# Fitting a nanobody to a PEP-CTERM sorting domain-containing protein

A surface that mixes exposed hydrophobic side chains with carboxylates and hydroxyls poses a double problem: a binder must cover the greasy parts without leaving buried polar groups unpartnered. The site on this target, a PEP-CTERM sorting domain-containing protein from a Burkholderiaceae bacterium, was such a surface, built from strands and their adjoining loops.

Target sequence: MFKFRSWVQAGVVALCCWGGAASALQVQFTAVDVVDTTPGSDAWRYDYVASGAFAEFQGFTLIYDRAAYAGLSLTAPPAASAFDPTLAQPDMGLGVDGLLSLTAQRSIGAGESFAFSVGFVHLGVGKPGSQPFELFADDFSITGGGITSAVPEPATTALMLVGLMALGLRARRH

Starting nanobody (VHH, 113 residues): QVQLVESGGGLVQPGRSLRLSCAASGYSSSLYIMAWYRQAPGKQRELVASILLETKTRYADSVKGRFTISRDNGKNTVYLQMNSLKPEDTAVYYCNVRRYDYWGQGTQVTVSS

Nothing was measured at the bench; all structures and binding outcomes were computed. Numbering runs sequentially along each chain rather than by an antibody scheme.

In the starting complex, binder residues I33, S50, L52, K56 and R58 gathered around the target's F140. Binder Y32 lay against target T61 and L99 and hydrogen-bonded to E134, while binder K56 and R99 formed salt bridges with target D84 and E134, respectively. Each trial altered the best design so far, called the working design.

## 1. S28I, I33V and R98K

Predicted binding after S28I, I33V and R98K was worse than that of the starting design, which was retained. In CDR1, I28 only grazed target V96, where serine had packed, and the smaller V33 still met target F140. In CDR3, K98 gained a salt bridge to target D139 and a hydrogen bond to S141. These apparently failed to offset the lost packing, though no single mutation could be blamed.

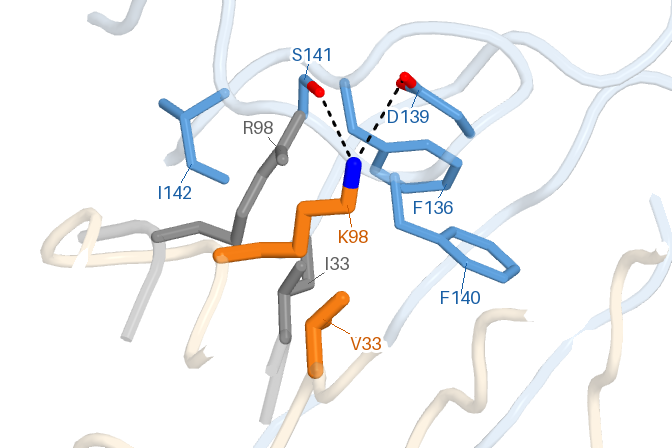
R98K and I33V near target D139, F140 and S141, with old side chains gray, new ones orange and target residues blue. Dashes in these pictures mark polar contacts in a single prediction; the text follows the consensus of the predictions, so the two can differ.

## 2. S29G, L52F and T57S

Versus the working design, the S29G, L52F and T57S variant was predicted to be much the weaker binder, and it was dropped. Binder S29 had rested on target V96 and D97, L52 had packed against target S101 and F140, and T57 had skimmed F140. The variant could not be placed reliably, leaving its contacts unknown. A looser CDR1 or a crowded CDR2 could have been responsible.

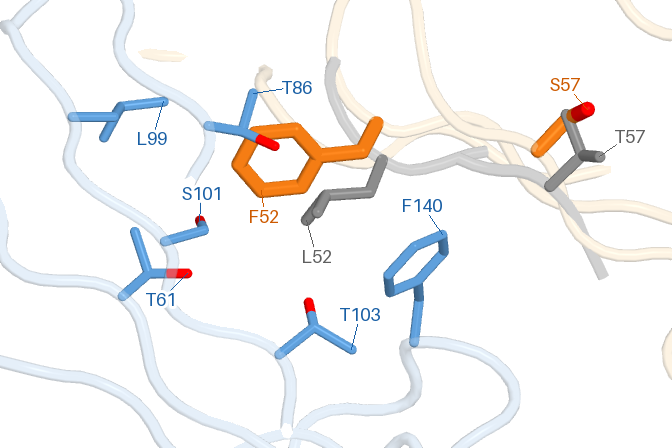
L52F and T57S near target T86, S101 and F140.

## 3. S28T and Y100D

Here S28T in CDR1 and Y100D in CDR3 were examined. Modelled binding was enhanced, and both entered the working design. Position 28 traded packing against target V96 for a light touch on R66. Position 100, previously without a steady partner, brushed target W7. Binder K56 and R99 lost some packing, so the contacts did not explain the gain.

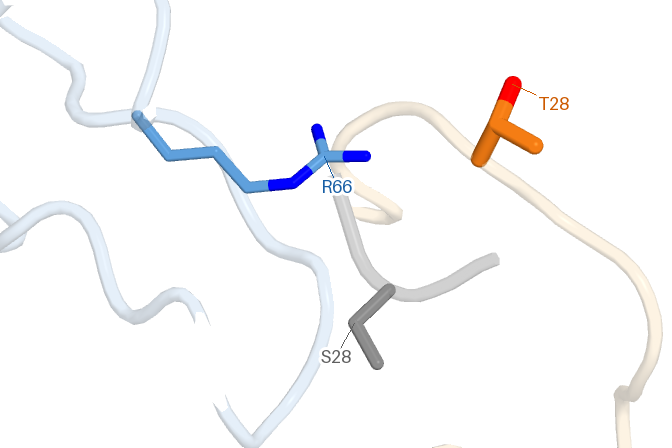
S28T beside target R66, with the old binder laid onto the new pose.

## 4. S50F

Computed binding after S50F was far worse than that of the working design, so serine stayed. This CDR2 residue had hydrogen-bonded to the backbone of target D139 while sitting against F140. No dependable pose emerged with phenylalanine, which lacks the hydroxyl and probably needed more room than was available.

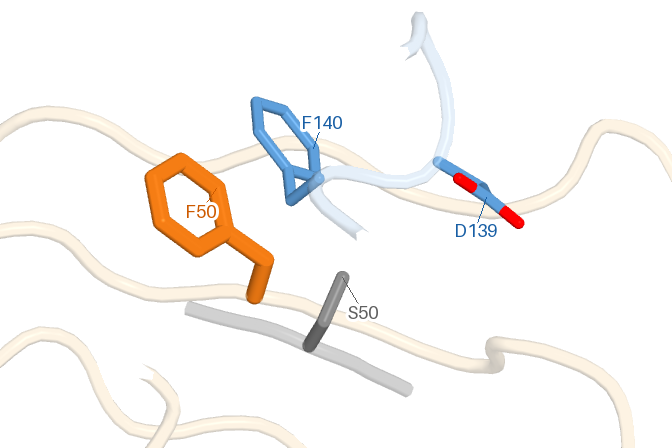
S50F beside target D139 and F140.

## 5. S29D, Y32W and D100S

Against the working design, the S29D, Y32W and D100S variant was expected to bind far more weakly and was discarded. In CDR1, W32 kept contact with target L99 but lost tyrosine's packing on T61 and hydrogen bond to E134. Binder positions 29 and 100 had only marginal contacts to lose. Elsewhere, binder S30 gained packing while L52 and R58 lost some. The missing phenolic hydroxyl was a plausible cause, although it was not isolated.

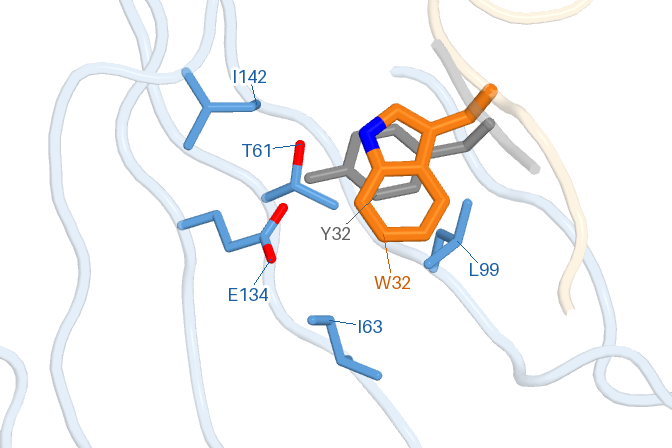
Y32W near target T61, L99 and E134.

## 6. S30P and D101L

This trial examined S30P and D101L. Predicted binding was greatly diminished, and neither was kept. In CDR1, S30 had lightly touched target V96 and D97, whereas proline reached only V96. Binder position 101, in CDR3, had no steady partner either way. Binder L52 lost contact with target T86 and F136, suggesting that a change in loop shape had shifted the wider interface.

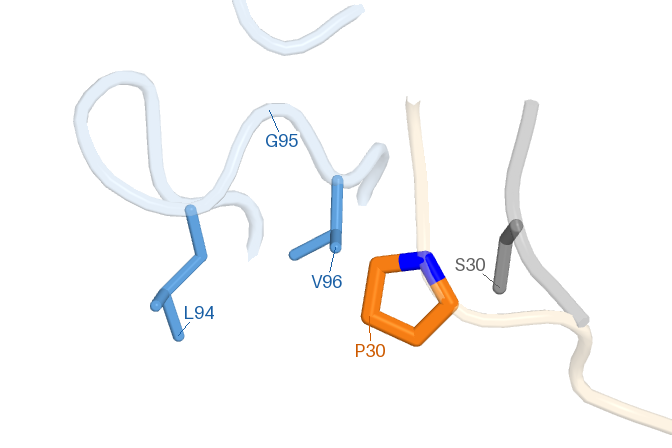
S30P near target L94, G95 and V96, with the old binder laid onto the new pose.

## 7. R98P

Modelled binding after R98P was better than that of the working design, and the mutation was adopted. This CDR3 arginine had grazed target W7 and I142; proline made equally light contact with F140 and I142. The neighbouring binder residue, R99, regained its packing against target E134. Proline restricts the backbone and may have helped by holding the loop in a suitable shape.

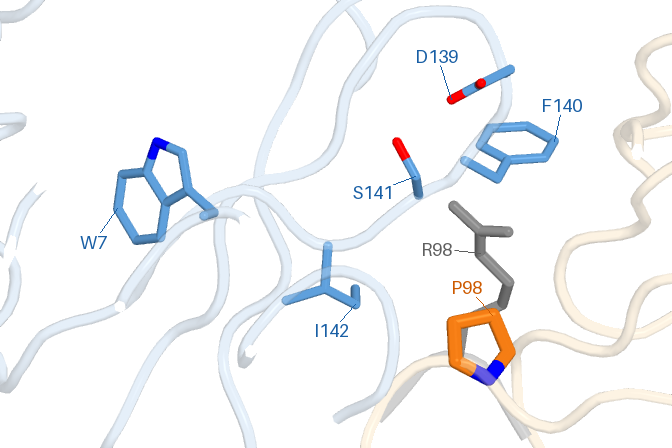
R98P near target W7, F140 and I142.

## 8. Y27H, S29T and L52F

Versus the working design, the Y27H, S29T and L52F variant was computed to be a far weaker binder and was set aside. CDR1 gained packing, with H27 reaching target L94 and T29 lying against target D97 and L99. In CDR2, F52 kept leucine's contacts with target T86, S101 and F140 but exchanged F136 for L99. That exchange may have been costly, but the contacts gave no clear explanation.

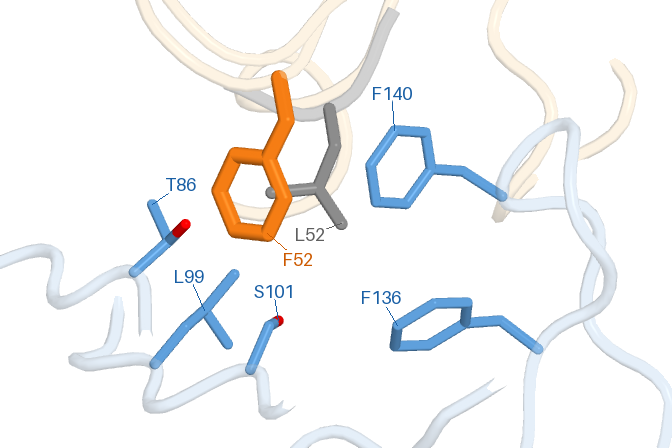
L52F among target T86, L99, S101, F136 and F140.

## 9. I33V and K56R

Here I33V and K56R were tested. Expected binding was sharply diminished, and the working design stood. Binder V33 still met target F140. In CDR2, R56 preserved the salt bridge to target D84 but lost lysine's hydrogen bond to T86, while binder L52 parted from target S101 and F136. Both mutations conserved chemical character, so side-chain shape probably mattered at one position or both.

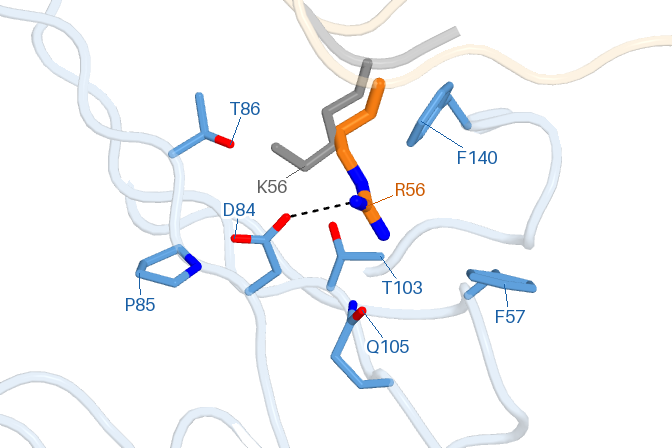
K56R near target D84, T86 and F140.

## 10. S50D

Predicted binding after S50D was far worse than that of the working design, and serine was again retained. The variant had no trustworthy placement. Where serine had bonded to the backbone of target D139 and touched F140, aspartate would have pressed a negative charge against an acidic loop. Together with S50F, this suggested a need for a small, neutral hydrogen-bonding group.

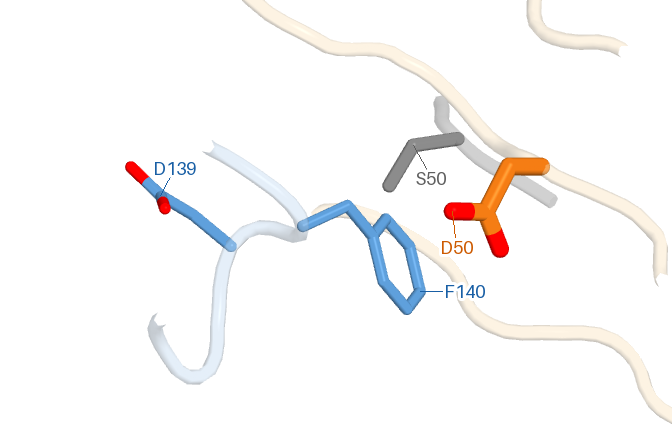
S50D beside target D139 and F140.

## 11. Y32R

Compared with the working design, the Y32R variant was predicted to be much the weaker binder and was rejected. Tyrosine had offered a ring to target T61 and L99 and a hydrogen bond to E134. Arginine could in principle pair with that glutamate, yet no reliable complex resulted. Opposite charge seemed a poor substitute for the fit of the phenol.

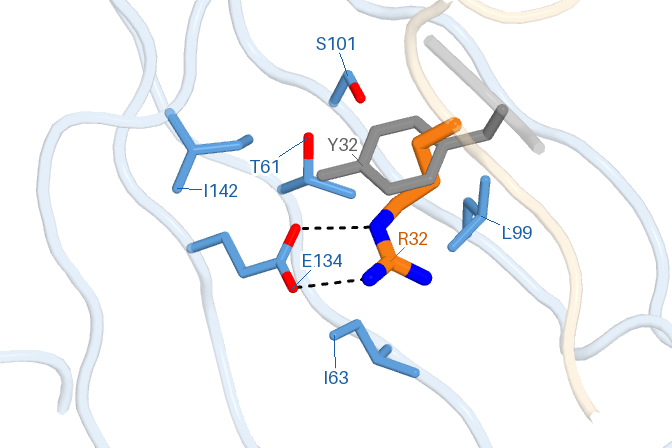
Y32R near target T61, L99 and E134.

## 12. L31I

This trial examined L31I in CDR1. Computed binding was enhanced, and isoleucine joined the working design. Neither side chain contacted the target steadily, and binder K56 lost its hydrogen bond to target T86, so the contacts did not account for the result. The β-branched residue may have favoured a useful loop conformation.

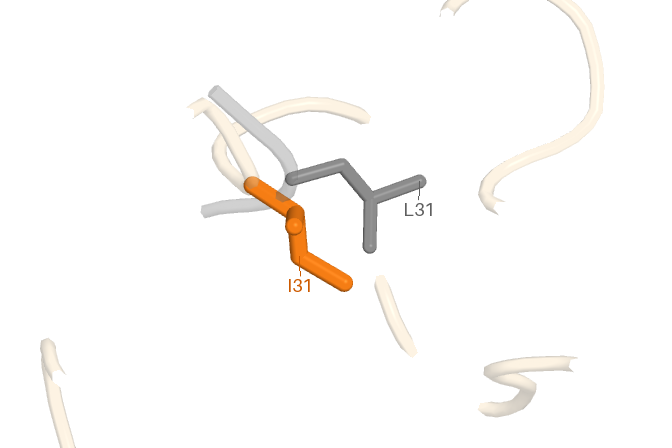
L31I, with no target residue close enough to be drawn.

## 13. L52F

Modelled binding after L52F alone was far worse than that of the working design, so leucine remained. It had nestled among target T86, S101, F136 and F140, whereas the phenylalanine variant could not be positioned with confidence. The larger, flat ring probably fitted this space poorly, which may also have contributed to the losses in trials 2 and 8.

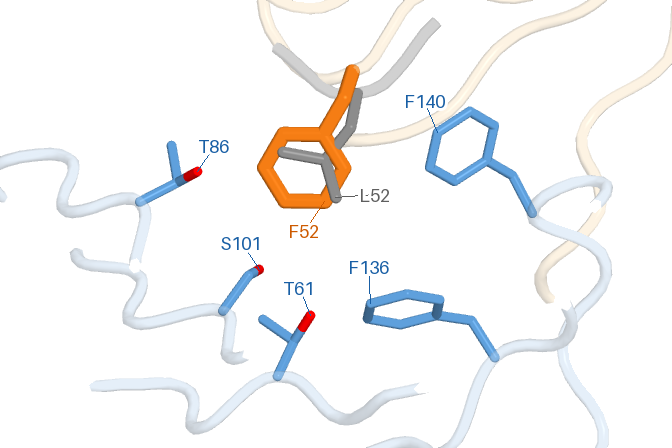
L52F among target T86, S101, F136 and F140.

## 14. P98R

Versus the working design, the P98R reversion was expected to be the weaker binder, and proline was kept. By now, P98 packed against target S141 and I142. Arginine replaced those contacts with a salt bridge to target E134, while binder L52 lost touch with target S101 and F136. The new ion pair apparently did not repay the disturbed packing, in agreement with trial 7.

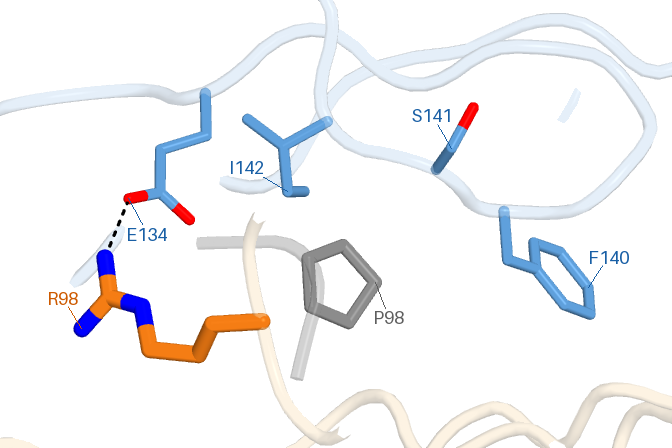
P98R near target E134, S141 and I142.

## 15. Y32H

Here Y32H was examined. Predicted binding was greatly diminished, and tyrosine stayed. Histidine preserved the packing on target L99 and the hydrogen bond to E134, but lost both packing and a hydrogen bond with T61. Binder L52 again parted from target S101 and F136. Bonding to E134 thus seemed insufficient: of the residues tried, only tyrosine also engaged both T61 and L99.

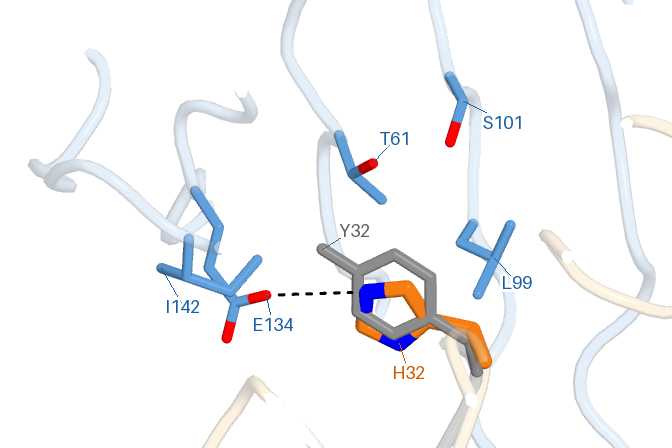
Y32H near target T61, L99 and E134.

## 16. T28S, S30T and L53M

Computed binding after T28S, S30T and L53M was better than that of the working design, and all three were adopted. Binder S30 had only brushed target D97; threonine packed against V96 and D97 and hydrogen-bonded to the latter's backbone and side chain. In CDR2, the flexible M53 kept leucine's contact with target L99 and exchanged A88 for T86 and S101. Binder position 28 had no steady contact before or after. Positions 30 and 53 were the likelier contributors, though neither was tested alone.

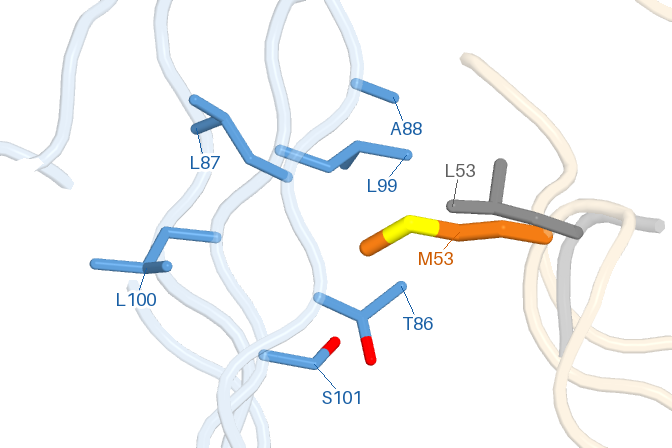
L53M near target T86, A88, L99 and S101.

## The final design

The best design came from trial 16. It differed from the start by S30T, L31I, L53M, R98P and Y100D, and was predicted to bind far better, with a confidently modelled interface.

Final sequence: QVQLVESGGGLVQPGRSLRLSCAASGYSSTIYIMAWYRQAPGKQRELVASILMETKTRYADSVKGRFTISRDNGKNTVYLQMNSLKPEDTAVYYCNVPRDDYWGQGTQVTVSS

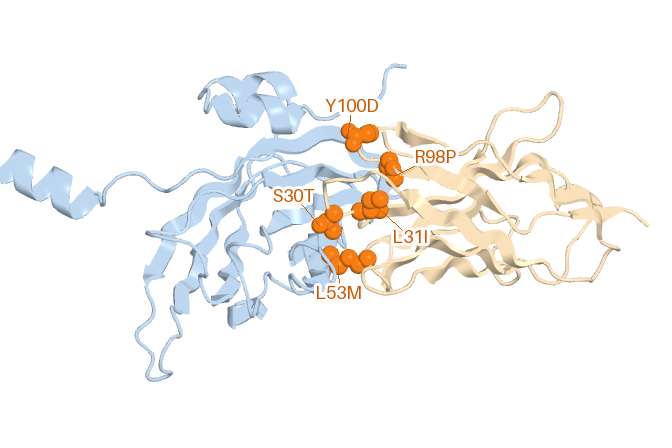
The whole final complex, with the target pale blue, the binder pale orange and side chains that differ from the start as orange spheres.

## What this target wants from a binder

The predictions favoured a close-fitting collar around target F140, made of a small hydroxyl at binder position 50, aliphatic side chains at 33 and 52, and the long arms of K56 and R58. Beside it, they favoured tyrosine at 32 to span target T61, L99 and E134. Binder K56 and R99 supplied positive charges for target D84 and E134.

At the margins, threonine at 30 and methionine at 53 belonged to a favoured combination, while isoleucine at 31 and proline at 98 each helped alone, perhaps by shaping their loops.

The predictions disfavoured bulk or negative charge at 50, phenylalanine at 52, and every replacement tried for Y32. Variants that pulled binder L52 away from target F136 consistently fared worse, even when they gained packing or a salt bridge elsewhere.